The binder covers a patch of short helices and neighboring loops on the small subunit of phosphomevalonate dehydratase from Methanococcoides burtonii. The helices offer a largely hydrophobic surface, while the loops mix charged side chains with exposed backbone.

Target sequence: MVTIKIECRTIARGVAEGEVLLSEDALSFLGNVDPKTGVVVDPGHAIYGECIRDKILVFPHGKGSTVGSYVIYQLKKNNVSPAAMINIDSEPIVAVGAIISDIPLVDRLDKDPFTIFKNGDRVKVDSTSGFVELMDR

The starting design is an antibody Fv: VH: QVQLQESGPGLVKPSQTLSLTCSFSGFSLSTSLFDVGWIRQPSGKGLEWLAYINYADEKQYNPSLKSRLTISKDTSKNQVSLKITSVTAADTAVYFCARLGMRGYEYWGQGTLVTVSS VL: DIQMTQSTSSLSASVGDRVTITCRASQRISEFLAWYQQKPGKAVKLLIYYASQLASGVPSRFSGSGSGTDYTLTISSLQQEDFATYFCQQLNSLSFTFGQGTKLEIK

A model of the two together, with the target as the first chain:
Amino acid sequence: MVTIKIECRTIARGVAEGEVLLSEDALSFLGNVDPKTGVVVDPGHAIYGECIRDKILVFPHGKGSTVGSYVIYQLKKNNVSPAAMINIDSEPIVAVGAIISDIPLVDRLDKDPFTIFKNGDRVKVDSTSGFVELMDR
Amino acid sequence: QVQLQESGPGLVKPSQTLSLTCSFSGFSLSTSLFDVGWIRQPSGKGLEWLAYINYADEKQYNPSLKSRLTISKDTSKNQVSLKITSVTAADTAVYFCARLGMRGYEYWGQGTLVTVSS
Amino acid sequence: DIQMTQSTSSLSASVGDRVTITCRASQRISEFLAWYQQKPGKAVKLLIYYASQLASGVPSRFSGSGSGTDYTLTISSLQQEDFATYFCQQLNSLSFTFGQGTKLEIK
């Protein structure tokens, strides 16, 4: 098995593995994501209709209301949260949400995740050690 | 302790611009994960949400009033301001500022009455 | 905009009564619903957030429940200081609309 390791900054500790879901749009968790289902429900959003449950969710940063941190917490309580999150540069809404929900979060990857990853790639996020592994393909 | 206080003109003539200021202490909008918003209440009526501004200068407005509203902040003074243009008697209300966080609007000012009258 | 309807504009009750105030949303709001207490001359007070979570410093006689479009605030044993107007608010989507309020009068 051949893997590619990318160094990154740790925002919320933990280790998770899953399939990548890329979102080129920033996410406002309040309004973009249904906390009961994990489905992106804003028709104008780049990943409208996709479910974020158990994904390695890749997006540039969060935006919108600070209530969005609590939406992330509700996603976790409802078992529909991402397995981990990767940002270009994390902002405090998503960072706080990830920390209080025990969802691994990294940012500032040494390579652009929108260039090196494709939807469906299997990726391991080792936020505790500060790297991301592209497992297959 | 978190405190918010509204300051306004009291009386404004129709067609003029209403300007309000919220001064706050116990938190900073430049470094804290909070929104500051404006809510109003006409006499004997319910509450109407108007706008918020967050730590990153992102702004949102009540869609029905958006063309007349401008919210801004001055982080060095710990102040948030709201302007409402082209006021009418329908804009007569008590105006509140409040802080929005993960738990909703937990901290409110005491409100300031603005009357629109000739 | 999501409309929030409090069907009862005023309600009279006695100290010790169990009181329920209702709030209905025009569409699902995923429990992003807050309850507030307003008394003349006092700052508005948050009672309940996320439909059922008790805010800091709020007496345990207050509780919230509901899902989908239907939500309630319950005061299990009414006290004299509970005379006030109660508002619900949805925080699911902009505009963050309020119900029109329910005035609670103590006999």

Every structure here is a model, and every verdict on binding is a prediction drawn from it, with nothing measured. Numbering runs sequentially along each chain. Binder residues are marked heavy or light, and all others belong to the target.

Problem: How does predicted affinity change with heavy L33W, heavy Y55M and light S30L?

Solution: It holds about steady, so the starting design stays. Heavy Trp33 keeps the leucine's contacts and adds Ser69. Heavy Met55 retains Pro92 but gives up Thr66, Ile93 and the tyrosine's hydrogen bond to Glu91, while light Leu30 loses Pro35. Gains and losses may be cancelling.

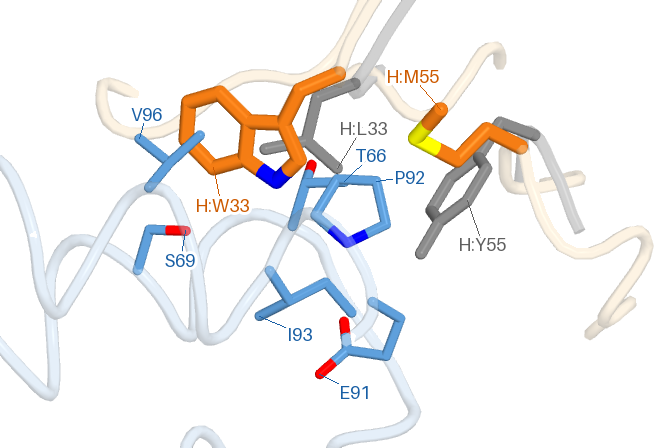
Heavy L33W and Y55M near Thr66, Glu91 and Pro92, with old side chains gray, new ones orange and target residues blue. Here and below, any dashes link polar atoms that lie close in one sampled model; the text counts only contacts that most of the models share.

Problem: Can the heavy L33I variant out-bind the starting design?

Solution: No, the prediction is that it probably falls short, and it is dropped. In CDR-H1, leucine lies against Thr66, Pro92, Ile93 and Val96. Isoleucine, which branches closer to the backbone, keeps only Pro92 and Val96.

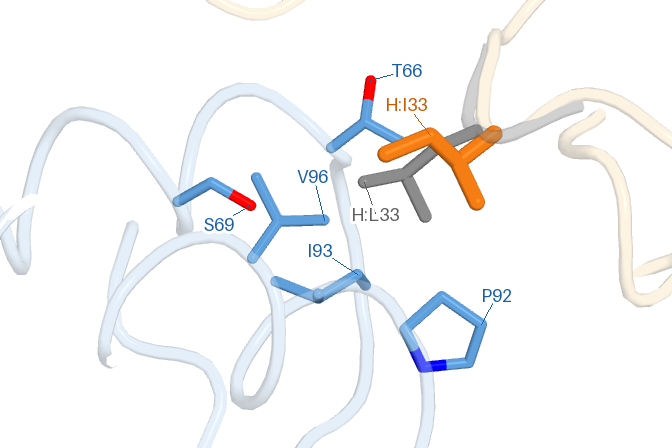
Heavy L33I with Thr66, Pro92, Ile93 and Val96.

Problem: Is the binder improved by light E31D?

Solution: It appears not; predicted binding is about the same, and glutamate stays. Either acid forms a salt bridge from CDR-L1 to Lys36, whose long, flexible side chain may accommodate the shorter partner.

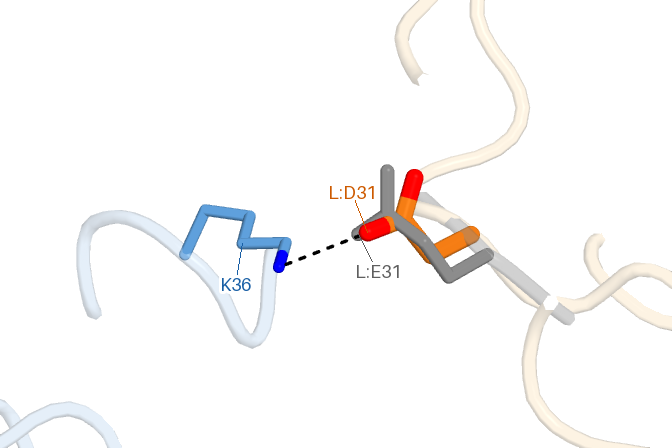
Light E31D beside Lys36.

Problem: Is binding better after heavy R103V, light F32M and light L94E, or not?

Solution: Far better, the models predict, and this becomes the best design so far. Heavy Val103 settles against Tyr70, where arginine had no lasting contact. Light Glu94 replaces a similarly idle leucine, touching Leu30 and hydrogen bonding to Ser28 and the Ser65 backbone. Light Met32 keeps Pro35 and Val71 but loses Val67. The newly engaged positions plausibly explain the gain, though this step cannot divide the credit.

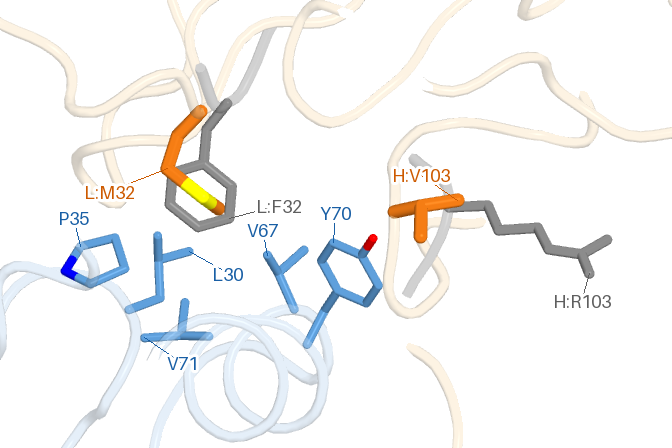
Light F32M and heavy R103V with Pro35, Val67, Tyr70 and Val71.

Problem: Does heavy M102E help or hurt?

Solution: It hurts predicted binding and is dropped. Methionine in CDR-H3 rests on Ser69, whereas glutamate only grazes that helix. Heavy Asp35 and heavy Tyr52 also lose their hydrogen bonds to Ser65. A charge with no partner is probably costly in this fairly nonpolar spot.

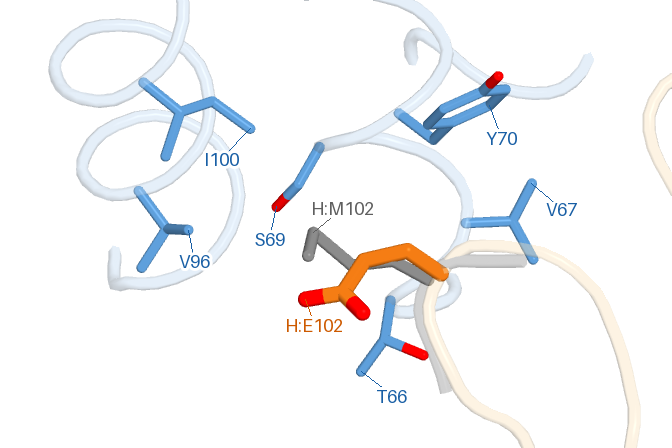
Heavy M102E with Thr66, Val67, Ser69 and Tyr70.

Problem: What happens to predicted affinity with heavy L33I, G101D and M102E together?

Solution: It falls, and none is kept. Heavy Ile33 trades Val96 for Pro92, and heavy Glu102 trades Ser69 for Thr66. Heavy Asp101 finds no stable contact where glycine brushed Thr66 and Val67. The adjacent acids gain no salt bridge, which may leave the cost of shedding water unpaid.

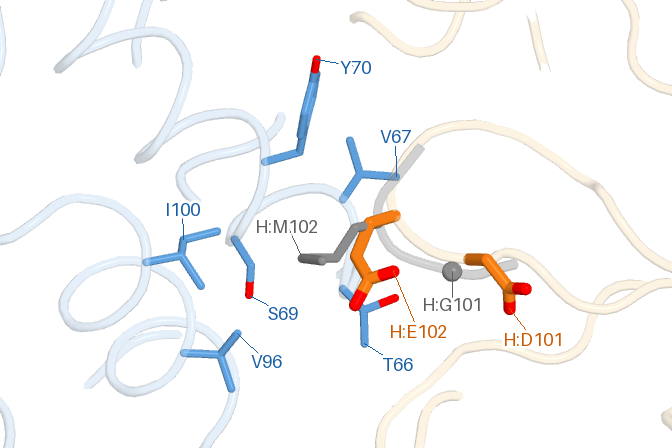
Heavy M102E and G101D near Thr66, Val67, Ser69 and Tyr70.

Problem: Can the heavy F34V variant out-bind the best design so far?

Solution: Yes, it is predicted to, and the valine is carried forward. Both side chains only skim Thr66, so direct contacts do not explain the gain. Nearby, heavy Asp35 closes against Ser65 and heavy Tyr55 leaves Thr66, suggesting that the smaller residue lets CDR-H1 settle differently.

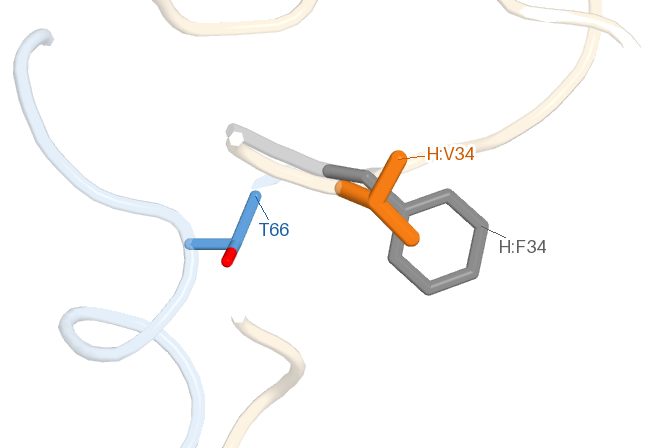
Heavy F34V beside Thr66.

Problem: Is this updated binder improved by heavy L33I?

Solution: It appears not; the prediction hardly moves, and leucine stays. Isoleucine holds Pro92 but loses Ile93 and Val96. Heavy Met102 picks up Ile100, which may compensate.

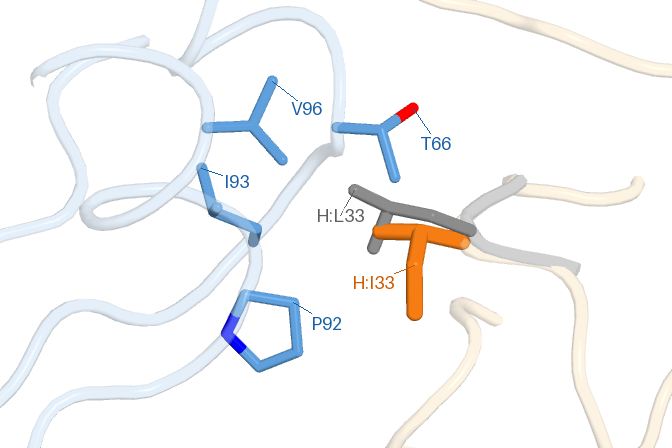
Heavy L33I near Pro92, Ile93 and Val96.

Problem: Is binding better after heavy G101I, or not?

Solution: It is predicted to be far worse, so glycine stays. The glycine backbone hydrogen bonds to Thr66, while isoleucine merely brushes Thr66 and Val67. Heavy Leu100 loses its own backbone bond to Thr66, and heavy Met102 leaves Ser69. A bulky side chain probably keeps CDR-H3 from bringing its backbone close to the helix.

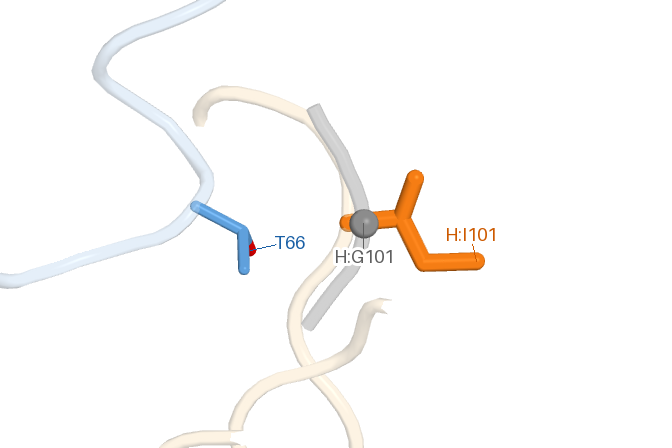
Heavy G101I beside Thr66.

Problem: Does combining heavy L33I, heavy M102E and light S93T help or hurt?

Solution: It hurts, by prediction, and the set is dropped. Heavy Ile33 again loses Ile93 and Val96, and heavy Glu102 sits loosely where methionine met Ser69 and Val96. Light Thr93, like serine, scarcely reaches Leu30. The glutamate is the likeliest cause, given its result alone.

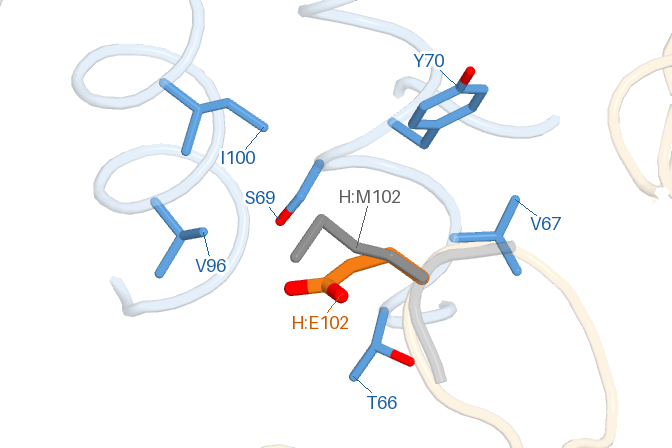
Heavy M102E with Ser69, Tyr70, Val96 and Ile100.

Problem: How does predicted affinity respond to heavy Y55F, light S30I and light Y50N?

Solution: It falls sharply, and none is kept. Heavy Phe55 still covers Pro92 and Ile93 but cannot hydrogen bond to Glu91. Light Ile30 loses the serine's bond to Asp34. Light Asn50 gains a bond to Tyr70 but gives up those to Gln74 and Asn78, and the CDR-H3 backbone bonds to Thr66 vanish too. Each substitution removes a working hydroxyl, so all may contribute.

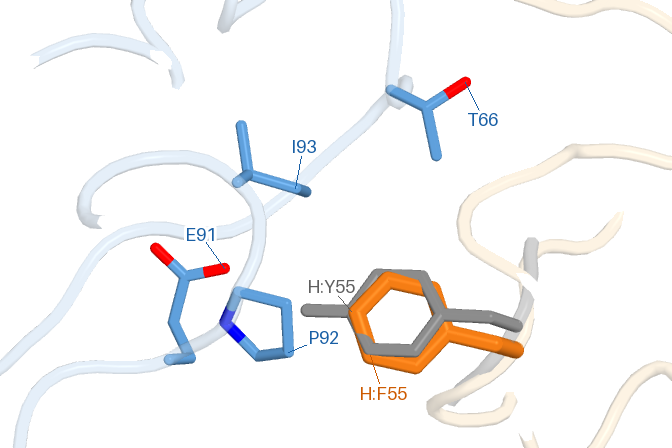
Heavy Y55F with Thr66, Glu91, Pro92 and Ile93.

Problem: Can the light Q53E variant out-bind the best design so far?

Solution: No, the prediction is a tie, and glutamine stays. This CDR-L2 position goes from grazing Tyr70 to forming a salt bridge with Lys77, while heavy Tyr52 loses its bond to the Ser65 backbone. Salt bridges at an interface's rim often add little because water competes for both charges, which may apply here.

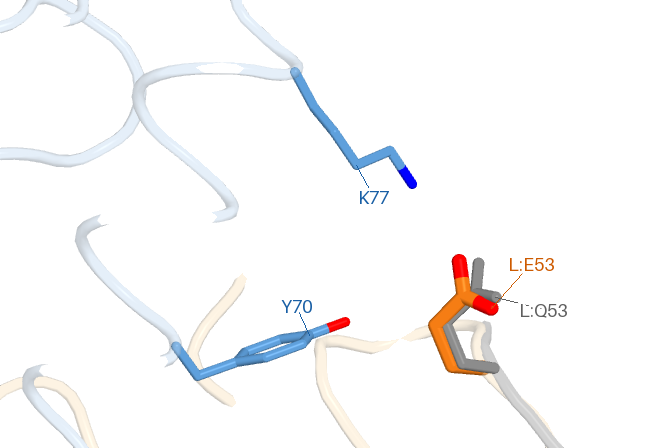
Light Q53E with Tyr70 and Lys77.

Problem: Is the binder improved by heavy L100Y?

Solution: It appears not; predicted binding worsens greatly, and leucine stays. Tyrosine contacts Thr66 as well as Val67 but loses the backbone hydrogen bond to Thr66. Heavy Val103 also leaves Tyr70, and light Glu94 loses its bond to Ser65. The ring seems too large for this central position, disturbing both chains.

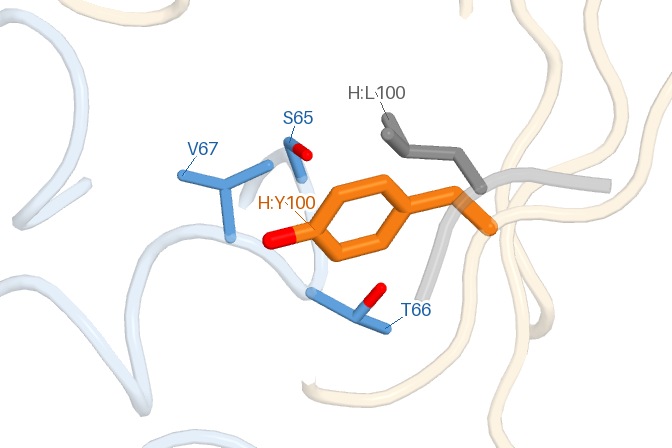
Heavy L100Y with Ser65, Thr66 and Val67.

Problem: Is binding better after light Y50L, or not?

Solution: No, it is computed to be far worse, and tyrosine stays. Leucine still lies against Tyr70 and Gln74 but cannot make the hydrogen bonds to Gln74 and Asn78. The CDR-H3 backbone also lets go of Thr66. Hydrophobic contact alone appears insufficient at this CDR-L2 position.

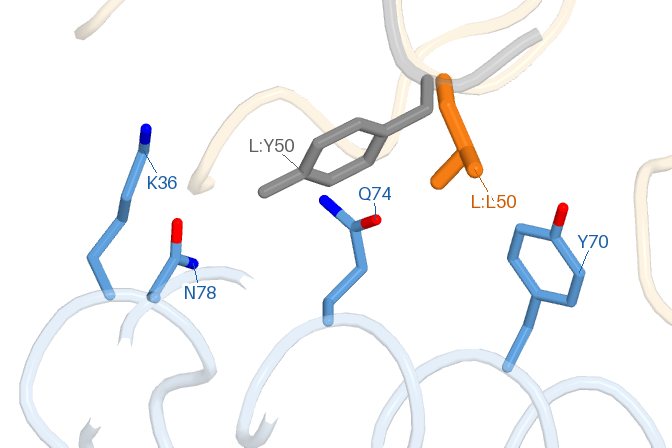
Light Y50L with Tyr70, Gln74 and Asn78.

Problem: Does light S93W help or hurt?

Solution: It hurts modelled binding and is dropped. Serine hardly meets Leu30, and tryptophan does gain a contact with Gly31. Next door, however, light Glu94 loses Leu30 and its bond to the Ser65 backbone, so the large ring may displace a more useful neighbor.

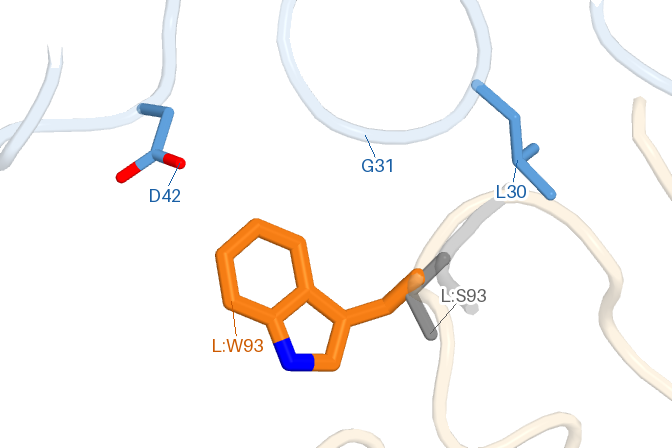
Light S93W with Leu30, Gly31 and Asp42.

Problem: What do heavy M102N, light Y50F and light L91F do to predicted affinity?

Solution: It falls, and none is kept. Heavy Asn102 exchanges Ser69 and Val96 for Tyr70 and a bond to the Thr66 backbone, and light Phe91 firms up a faint contact with Val67. Light Phe50 keeps the ring contacts but loses the bonds to Gln74 and Asn78. That loss fits the other replacements of light Tyr50, although it is not isolated here.

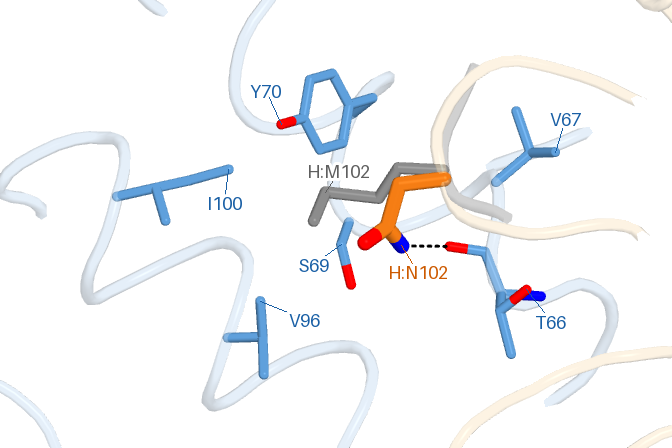
Heavy M102N with Thr66, Ser69, Tyr70 and Val96.

Problem: Can a variant with heavy E58N, L100I and G101Q out-bind the best design so far?

Solution: No, it is predicted to fall short and is set aside. Heavy Asn58 preserves the bond to the Gly64 backbone but loses Lys63. Heavy Ile100 still meets Val67, yet neither it nor heavy Gln101 keeps a backbone bond to Thr66. A disturbed CDR-H3 is again a plausible cause.

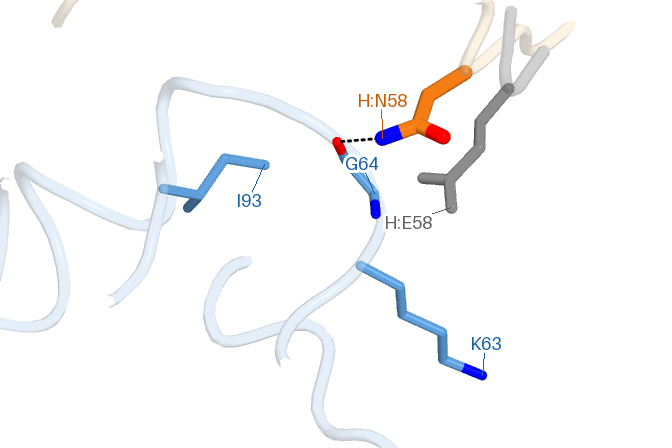
Heavy E58N with Lys63, Gly64 and Ile93.

Problem: Is the binder improved by light N92Y?

Solution: It appears so; predicted binding strengthens, making this the best design so far. Asparagine in CDR-L3 only skirts Leu30 and Gly31. Tyrosine lies against Asp34 and hydrogen bonds to it, while its backbone bonds to that of Gly31. It seems to secure this target loop without costing contacts elsewhere.

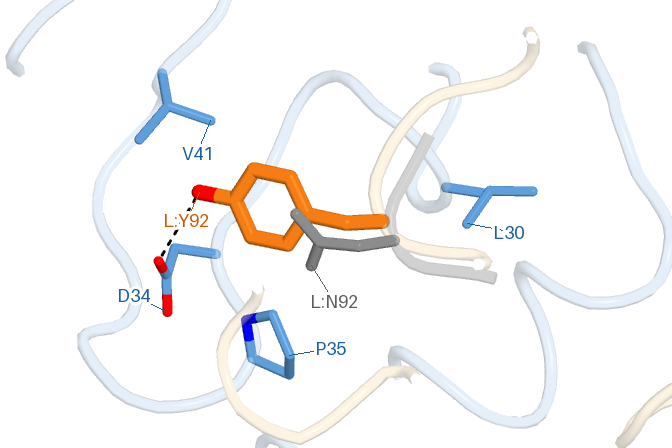
Light N92Y with Leu30, Asp34, Pro35 and Val41.

Problem: Is binding better after light Y92R, or not?

Solution: No, it is predicted to be worse, and tyrosine stays. Arginine bonds to the backbone of Leu30 and Val33 in place of the links to Gly31 and Asp34. Light Arg28 also loses its salt bridge to Asp34, and light Ser30 its hydrogen bond. Despite arginine's complementary charge, tyrosine seems better at supporting the network around that acid.

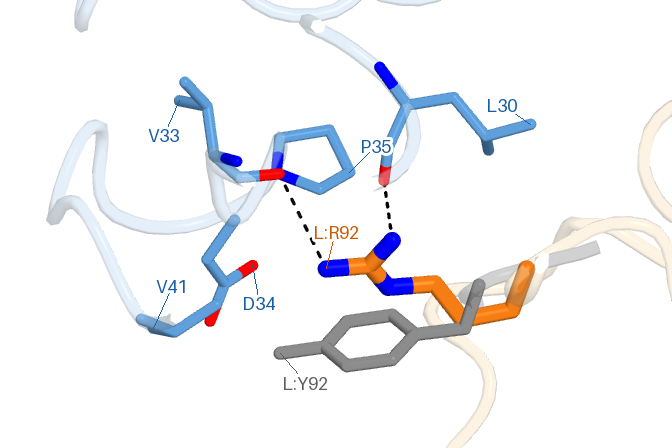
Light Y92R with Leu30, Val33 and Asp34.

The best design overall carries heavy F34V and R103V with light F32M, N92Y and L94E, and it is predicted to bind far better than the start.

Final sequence: VH: QVQLQESGPGLVKPSQTLSLTCSFSGFSLSTSLVDVGWIRQPSGKGLEWLAYINYADEKQYNPSLKSRLTISKDTSKNQVSLKITSVTAADTAVYFCARLGMVGYEYWGQGTLVTVSS VL: DIQMTQSTSSLSASVGDRVTITCRASQRISEMLAWYQQKPGKAVKLLIYYASQLASGVPSRFSGSGSGTDYTLTISSLQQEDFATYFCQQLYSESFTFGQGTKLEIK

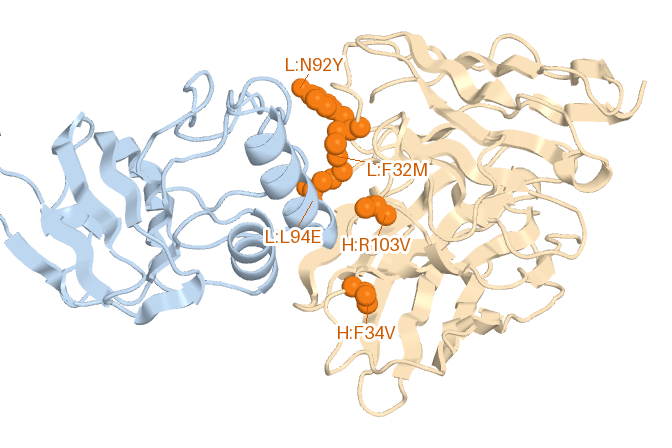
The final complex, with the target pale blue, the binder pale orange and side chains that differ from the start as orange spheres.

At the center of this site, the predictions favor a CDR-H3 that can bring its backbone up to Thr66. That means leucine at heavy 100 and glycine at heavy 101, followed by uncharged, hydrophobic residues such as heavy Met102 and heavy Val103 against Ser69 and Tyr70. Alongside, heavy Asp35 and the polar residues of CDR-H2 hydrogen bond along Gly64 to Thr66. Heavy Leu33 and heavy Tyr55 cover Pro92 and Ile93, with the tyrosine also reaching Glu91, and valine is preferred to phenylalanine at heavy 34.

On the light chain, the predictions favor side chains that combine close contact with hydrogen bonding: light Tyr50 for Tyr70, Gln74 and Asn78, and light Tyr92 for Asp34. Light Glu94 does the same for Leu30 and Ser65, though its benefit is seen only together with heavy Val103 and light Met32. Either acid serves at light 31, opposite Lys36.

The predictions argue against added bulk at heavy 100, heavy 101 or light 93, an acid at heavy 102, and replacing the tyrosine at light 50 or light 92. A new contact tends to bring no predicted gain when established hydrogen bonds are lost along with it.